Q: A strand phenylalanine, just after a glutamate and a lysine, marks the site on this target, a molybdopterin converting factor from Prolixibacteraceae.

Target: MNRKIVCFAGLKKFFGDETSVEVAPEESYANLLEKLGELNPEAKEVLTSCRIAVNEKFVPLDETIKDQTTLFLIPPSSGG

Starting antibody Fv: VH: QITLKESGPTLVKPTQTLTLTCTVSGFSVKDDDFHWIRQPPGKALEWLGVIFLEDEKFYNAAFMSRLTITKDNSKNQVVLTMNNMDPVDTATYYCAREEGFSFALEYWGQGTLVTVSS VL: DIQMTQSPSSLSASVGDRVTITCKASQDISNDLAWYQQKPGKAPKLLIYDASKRYTGVPDRFSGSGYGTDFTFTISSLQPEDIATYFCQQLLSLRQTFGQGTKLEIK

Predicted complex (target, then binder):
């Protein structure tokens, strides 16, 4: 199954504005982040701190991906 | 020393458009996420919206049709625009910045009172 | 939207008392909850994030607990400077919401 991913901010330099990955049944959001890191190894560090939102809500990374809804990939705030 | 300071008109007439700026010192607005929150006198805090790094914005559903949040990187400012103001929009308006590893609001501006009346 | 309901809306207590304020979320928000203190005429200050973690510099008399829908904020021994309104905030949804606030007064 393909999942459309909208990338925020600095993630765009790694994946563009949007990307997609194929996920198998029963795969989690954490598995999806791992696949993104395999597509672009330079993003692996930032991906460890990213959050994912679906239907405008953050999802636990260990939750199984259950629908075709677009995923928002949100990097951490840079902080002070 | 990170600081946020709201500025703009303190009095607006009904139907007019409100524009407020949040001037940020101590870091660049392009690198972080900012929220606008308001508080009518004596009432609860009301979240208006967020602007992530520059390119994604989410608004409270009650205000989506008349609310815009933008960044002006050249002035290091976050800008709130709210159309069609009404007396019920009288409130203190705050800008705030997220804490870096949670979405809690760590840094708040002092707030600016905006009164909407004839 | 996720609604946050605080109880009580106001509270009077004596110095040294244990004070408890609750928030209830309209749906499961896991531990994505913050507590703020707002003194009159001032901006809110963050006290607790992730439901139970004290923000830097916050005295240890302030604590939070809960998971899911029911959350508790506690002041173990009330001090005179704790006069304020206290708010919870859910952070699960990108469309964030606050509780209506609890006004705390000293007897």
């Amino acid at each position: 199954m393909n999942r459309k991913i909208v990338c925020f901010a600095g993630l765009k330099k790694f994946f563009g504005d949007e990307t997609s990955v194929e996920v198998a049944p029963e795969e989690s959001y954490a598995n999806l982040l791992e696949k993104l890191g395999e597509l672009n190894p330079e993003a692996k560090e930032v991906l460890t701190s990213c959050r994912i939102a679906v239907n405008e809500k953050f999802v636990p990374l260990d939750e199984t991906i259950k629908d075709q809804t677009t995923l928002f990939l949100i990097p951490p705030s840079s902080g002070g | 020393q990170i600081t946020l300071k709201e500025s703009g008109p303190t009095l607006v007439k009904p139907t007019q458009t409100l524009t407020l700026t949040c001037t940020v010192s101590g870091f660049s607005v392009k690198d972080d996420d900012f929220h606008w929150i308001r508080q009518p006198p004596g009432k609860a805090l009301e979240w208006l919206g967020v602007i992530f790094l520059e390119d994604e914005k989410f608004y409270n559903a009650a205000f989506m049709s008349r609310l815009t949040i933008t960044k002006d990187n050249s002035k290091n400012q976050v800008v709130l625009t709210m159309n069609n103001m009404d007396p019920v929009d009288t409130a203190t308006y705050y800008c705030a910045r997220e804490e870096g590893f949670s979405f809690a609001l760590e840094y708040w501006g002092q707030g600016t009172l905006v009164t909407v009346s004839s | 939207d996720i609604q946050m309901t605080q109880s009580p809306s106001s509270l009077s207590a004596s110095v040294g008392d244990r004070v408890t304020i609750t928030c209830k979320a309209s749906q499961d928000i896991s531990n994505d909850l913050a507590w703020y203190q707002q003194k009159p005429g001032k901006a809110p200050k963050l006290l607790i994030y992730d439901a139970s973690k004290r923000y830097t510099g916050v005295p240890d008399r302030f604590s939070g607990s809960g998971y899911g829908t029911d959350f508790t904020f506690t002041i173990s021994s009330l001090q005179p400077e704790d006069i304020a309104t206290y708010f919870c905030q859910q952070l699960l949804s990108l469309r964030q919401t606050f509780g209506q606030g609890t006004k705390l007064e000293i007897k």

How should I read the results?

A: Every structure and effect comes from a computed interface, not a measurement. Numbering is sequential along each chain. Each variant is built on and compared with the best design so far, the reference.

Q: What do heavy-chain F58K and F103L do?

A: Neither phenylalanine has assignable contacts, since the starting antibody is not reliably placed. The pair is predicted to be damaging. Placement stays uncertain, leaving no structural explanation.

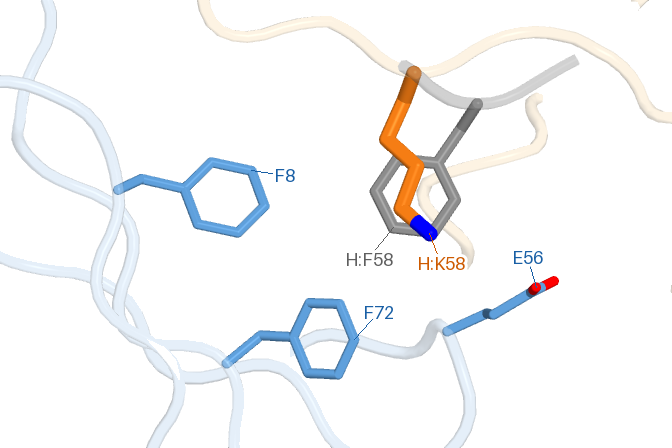
Heavy-chain F58K near target Phe8, Glu56 and Phe72, with the old side chain gray, the new orange and target residues blue. The close-ups each come from a single predicted structure, whose polar contacts are dashed; only those that persist from model to model count as bonds in the text.

Q: And heavy-chain D33H?

A: Asp33 likewise has no known partners. The mutation is predicted to be strongly advantageous and enters the reference. His33 rests against target Pro76, and its ring probably suits proline better than a carboxylate does.

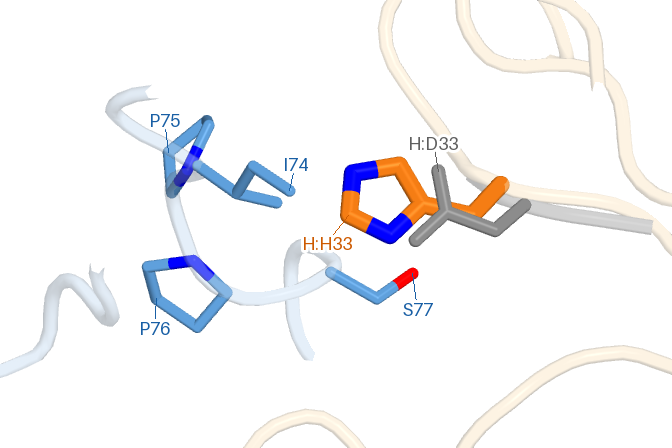
Heavy-chain D33H with target Ile74 through Ser77.

Q: Heavy-chain Phe52 contacts target Phe8 and Ile74. What about F52Y?

A: It is predicted to be severely damaging. The antibody loses its defined position, so the hydroxyl's role is unclear.

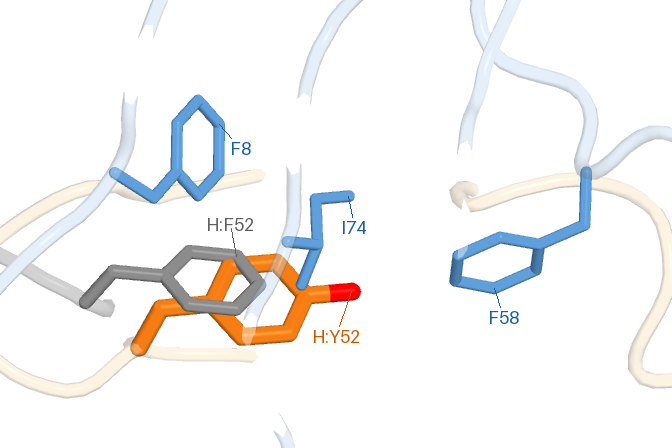
Heavy-chain F52Y near target Phe8, Phe58 and Ile74.

Q: Heavy-chain Asp32 meets target Ser77 and Ser78, hydrogen-bonding to the latter's backbone. How does D32S fare?

A: The predicted effect is damaging. Ser32 only grazes both serines, perhaps being too short to keep the bond. Heavy-chain Phe101 gains target Ser49, while heavy-chain Leu53 loses target Lys12.

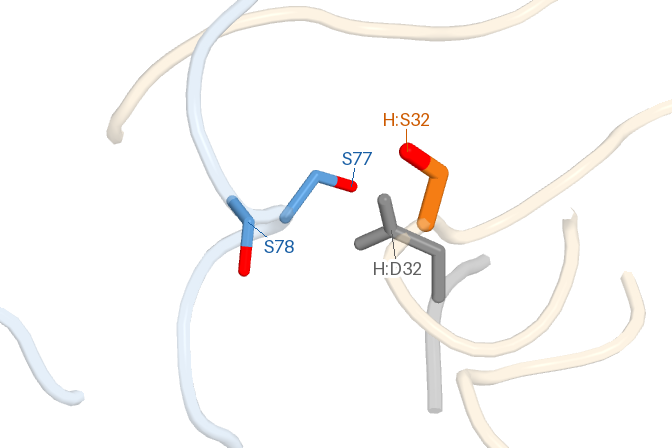
Heavy-chain D32S with target Ser77 and Ser78.

Q: What if heavy-chain F52M replaces the ring against target Phe8 and Ile74?

A: That is predicted to be highly damaging. No dependable arrangement emerges, though flexible methionine may fit this patch less well than a flat ring.

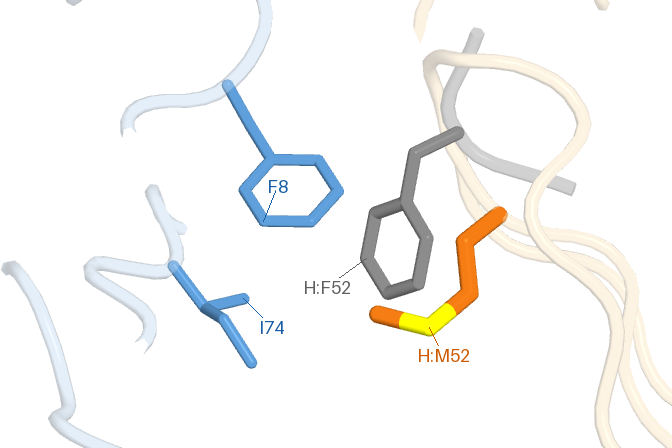
Heavy-chain F52M beside target Phe8 and Ile74.

Q: Heavy-chain Gly100 brushes target Pro76 and Ser77. What does G100A do?

A: It is predicted to be strongly damaging. The complex becomes uncertain, and those faint contacts do not explain why.

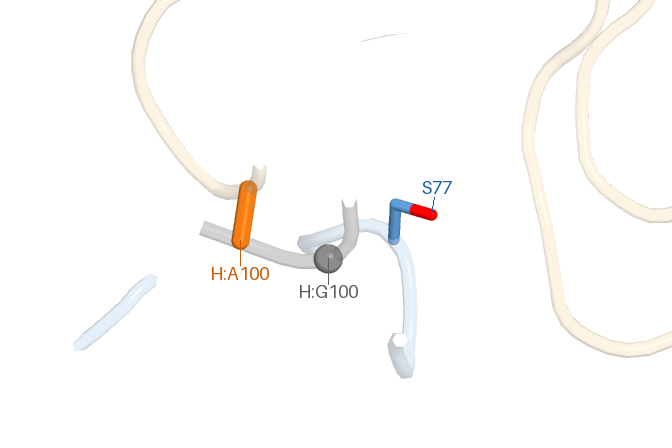
Heavy-chain G100A near target Ser77.

Q: Heavy-chain Phe103 lies against target Arg51, Phe58 and Ile74. And F103W?

A: This mutation is predicted to be advantageous and is kept. Trp103 retains those partners and adds target Pro75 and Pro76, suggesting that the larger ring covers more of the surface. Heavy-chain Arg97 also gains a hydrogen bond to the target's Gly79 backbone.

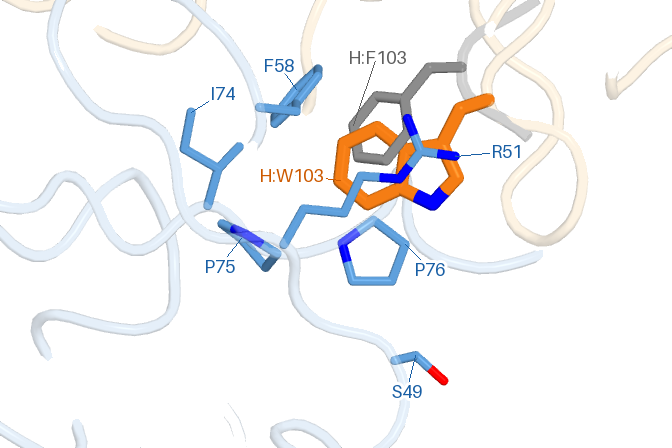
Heavy-chain F103W among target Arg51, Phe58, Ile74, Pro75 and Pro76.

Q: What about light-chain D32H and L92V?

A: Asp32 skims target Arg51, while Leu92 contacts target Lys57 and shares a backbone hydrogen bond with target Phe58. Together the mutations are predicted to be severely damaging. No reliable placement remains, and neither can be blamed individually.

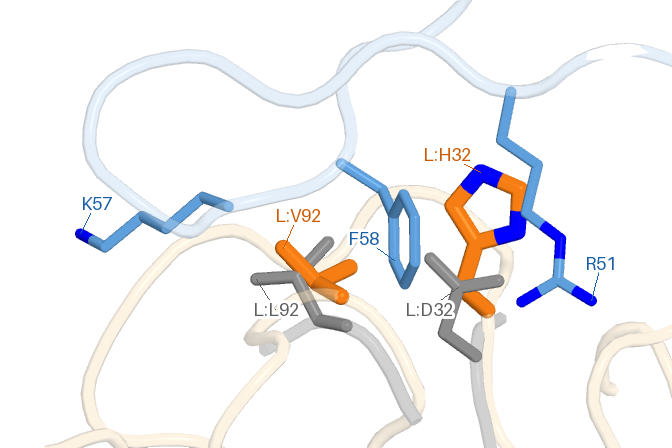
Light-chain D32H and L92V near target Arg51, Lys57 and Phe58.

Q: Heavy-chain Glu54 has no lasting target contact. What follows from E54G?

A: A damaging effect is predicted. Gly54 grazes target Ala9, and heavy-chain Leu53 leaves target Lys12. Heavy-chain Asp32 loses a hydrogen bond to target Ser78, although its neighbours gain bonds. Glycine may loosen CDR-H2.

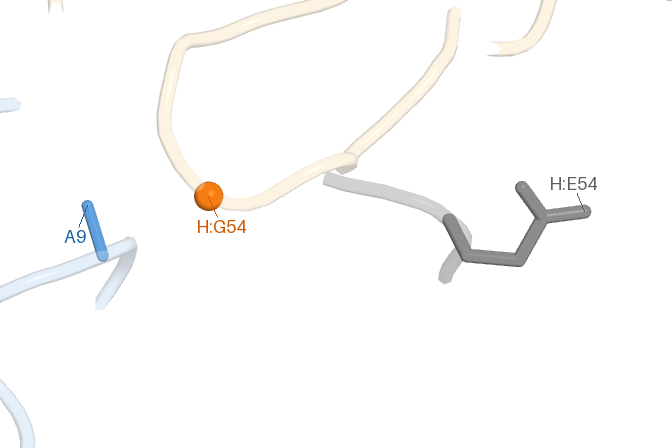
Heavy-chain E54G near target Ala9, with the old binder overlaid on the new pose.

Q: How about heavy-chain F58M with R97Q?

A: Heavy-chain Phe58 touches target Phe8, Glu56 and Phe72, and Arg97 bonds to target Gly79. The variant is predicted to be highly damaging. Met58 keeps only Glu56, and Gln97 scarcely reaches Gly79. Lost aromatic packing is a plausible cause, but other contacts shift too and neither mutation is isolated.

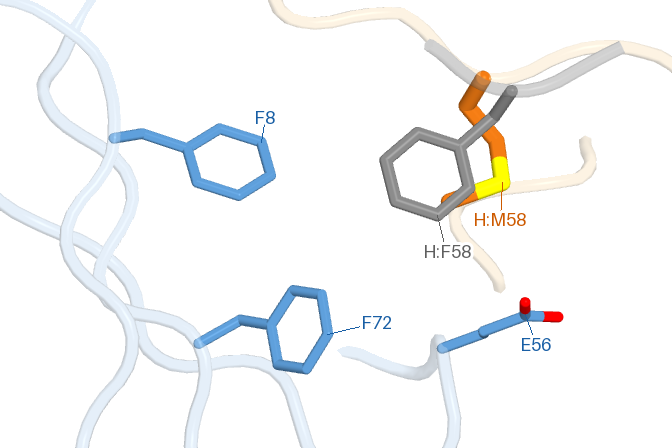
Heavy-chain F58M with target Phe8, Glu56 and Phe72.

Q: And heavy-chain F52Y with light-chain S30Y?

A: Phe52 sits against target Phe8 and Ile74, while Ser30 has no steady partner. Predicted to be advantageous, both join the reference. Tyr52 keeps the same contacts, and Tyr30 meets target Pro60 and hydrogen-bonds to target Glu63. Tyr30 probably supplies the gain, given how F52Y fares alone, though that comparison uses an earlier reference.

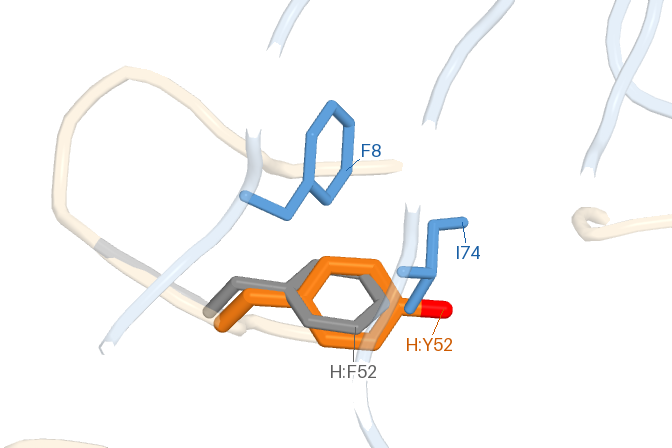
Heavy-chain F52Y beside target Phe8 and Ile74.

Q: Neither heavy-chain Glu54 nor Ala104 consistently touches the target. What do E54G and A104G do together?

A: They are predicted to be strongly damaging. Gly54 brushes target Ala9, Gly104 finds no partner, and the losses seen with E54G alone recur. Two glycines may leave the loops too mobile.

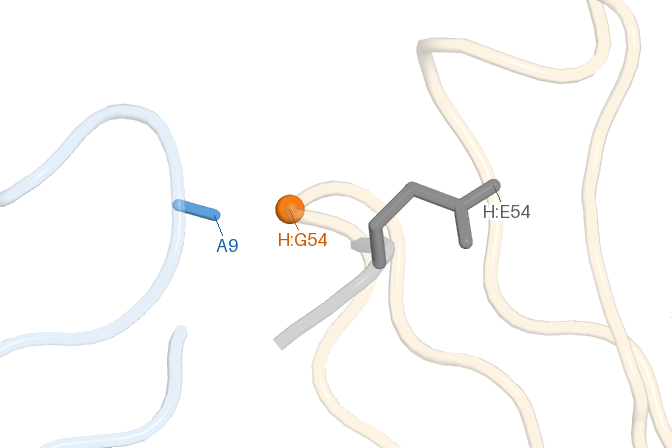
Heavy-chain E54G near target Ala9, with the old binder superimposed on the new pose.

Q: What about heavy-chain E54G with G100A?

A: Glu54 still lacks a partner, and Gly100 skims target Pro76, Ser77 and Gly79. This combination is predicted to be damaging. Ala100 settles against Ser77 and heavy-chain Asp31 bonds to target Ser78, but heavy-chain Leu53 and light-chain Leu92 lose packing against target Lys12 and Phe58, respectively. E54G could account for the decline.

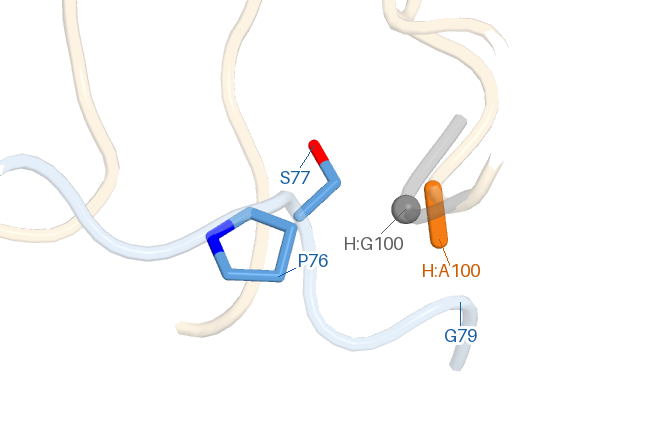
Heavy-chain G100A with target Pro76, Ser77 and Gly79.

Q: Heavy-chain Ser102 makes no persistent target contact. And S102G?

A: It is predicted to be severely damaging. Gly102 grazes target Arg51. Heavy-chain Leu53 loses target Lys12, and heavy-chain Glu56 loses its bond to target Ala9. Serine may help shape CDR-H3 beside Trp103.

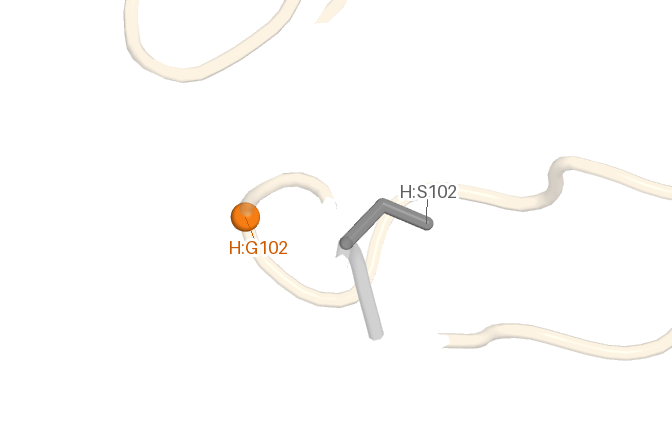
The site of heavy-chain S102G.

Q: Heavy-chain Leu53 leans on target Ala9 and Lys12. What does L53G do?

A: The prediction is advantageous, making this the reference. Gly53 hardly reaches Ala9, but heavy-chain Asp55 now forms a salt bridge with Lys12. Removing leucine may make room for that pairing. It apparently outweighs Asp55 nearing the like-charged target Asp17, along with the lost contacts of heavy-chain His33 with target Pro76 and heavy-chain Glu56 with target Ala9.

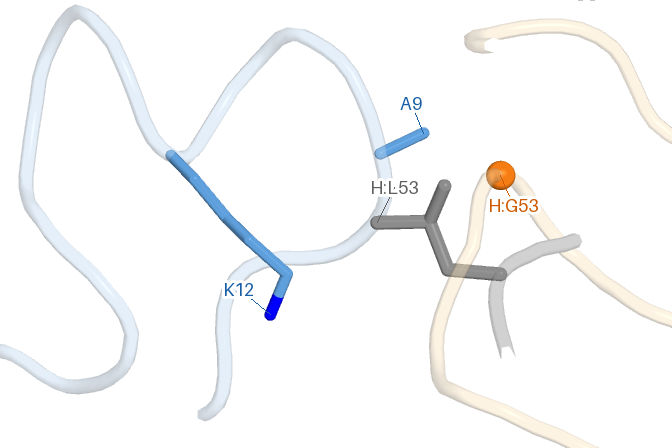
Heavy-chain L53G beside target Ala9 and Lys12.

Q: Heavy-chain Gly100 lightly touches target Pro76 and Ser77. How does G100D fare?

A: It is predicted to be tolerated, with no clear change, so the reference stays. Asp100 makes the same faint contacts, suggesting that glycine is not essential in this background.

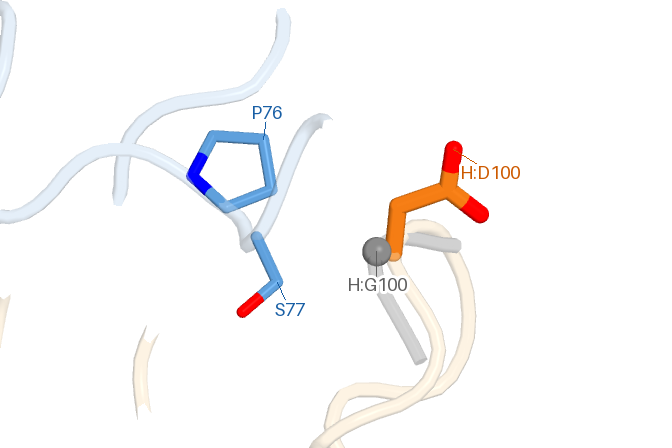
Heavy-chain G100D near target Pro76 and Ser77.

Q: Light-chain Leu91 skims target Arg51 and Phe58. What about L91I?

A: The swap is predicted to be neutral and is not kept. Ile91 brushes only Phe58, so this position probably contributes little directly.

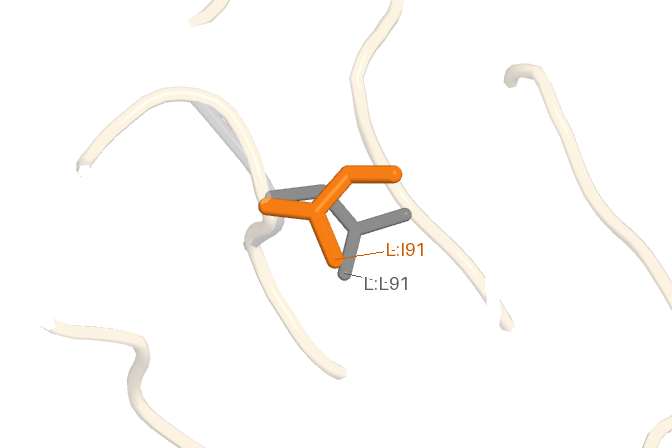
The site of light-chain L91I.

Q: Heavy-chain Arg97 now just grazes target Ser77, Ser78 and Gly79. What does R97Q do alone?

A: It is predicted to be tolerated, leaving the reference unchanged. Gln97 hydrogen-bonds to Ser77 and heavy-chain Asp32 gains bonds, but heavy-chain His33 loses its Ser77 bond and heavy-chain Phe27 leaves target Gly80. These changes may cancel. That points toward F58M as the problem in the earlier pair, although the background differs.

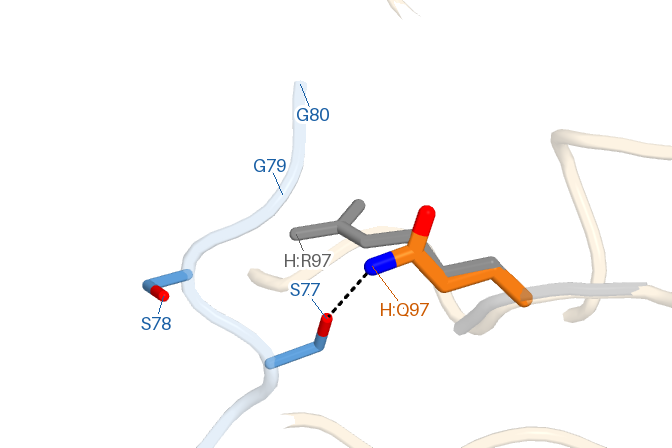
Heavy-chain R97Q with target Ser77 through Gly80.

Q: Which design is best overall?

A: The one carrying heavy-chain D33H, F52Y, L53G and F103W with light-chain S30Y. Its interface is confidently modelled and predicted to be far better than the start's.

Final sequence: VH: QITLKESGPTLVKPTQTLTLTCTVSGFSVKDDHFHWIRQPPGKALEWLGVIYGEDEKFYNAAFMSRLTITKDNSKNQVVLTMNNMDPVDTATYYCAREEGFSWALEYWGQGTLVTVSS VL: DIQMTQSPSSLSASVGDRVTITCKASQDIYNDLAWYQQKPGKAPKLLIYDASKRYTGVPDRFSGSGYGTDFTFTISSLQPEDIATYFCQQLLSLRQTFGQGTKLEIK

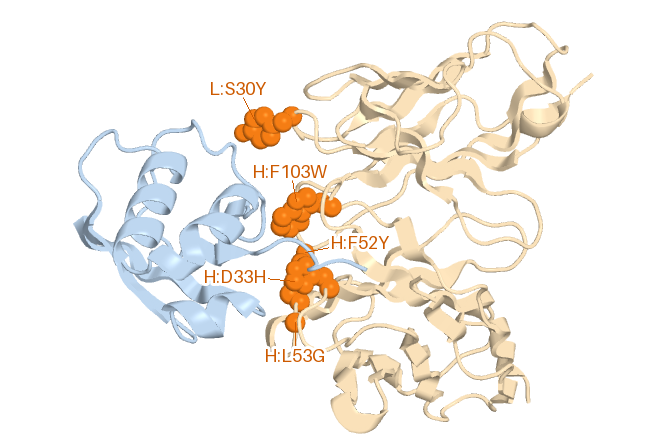
The final complex, with the target pale blue, the binder pale orange and mutated side chains as orange spheres.

Q: What does this target want from a binder?

A: The predictions favor aromatic rings over its hydrophobic strands and prolines. Heavy-chain Tyr52 and Phe58 meet target Phe8, heavy-chain Trp103 spans from target Phe58 to Pro76, and light-chain Tyr30 reaches target Pro60. Light-chain Leu92 and Leu94 add packing and backbone hydrogen bonds along target Glu56 to Phe58.

Around that core, they favor polar partners. Heavy-chain Asp32 and His33 hydrogen-bond to the target's tail, and heavy-chain Asp55 and Glu56 pair with target Lys12, apparently helped by glycine at heavy-chain 53. Light-chain Asp32 and Arg95 form salt bridges with target Arg51 and Glu56, respectively.

They disfavor methionine at heavy-chain 52 and probably 58, serine at heavy-chain 32, and glycine at heavy-chain 54 or 102, where residues without steady target contacts still seem to support the loops.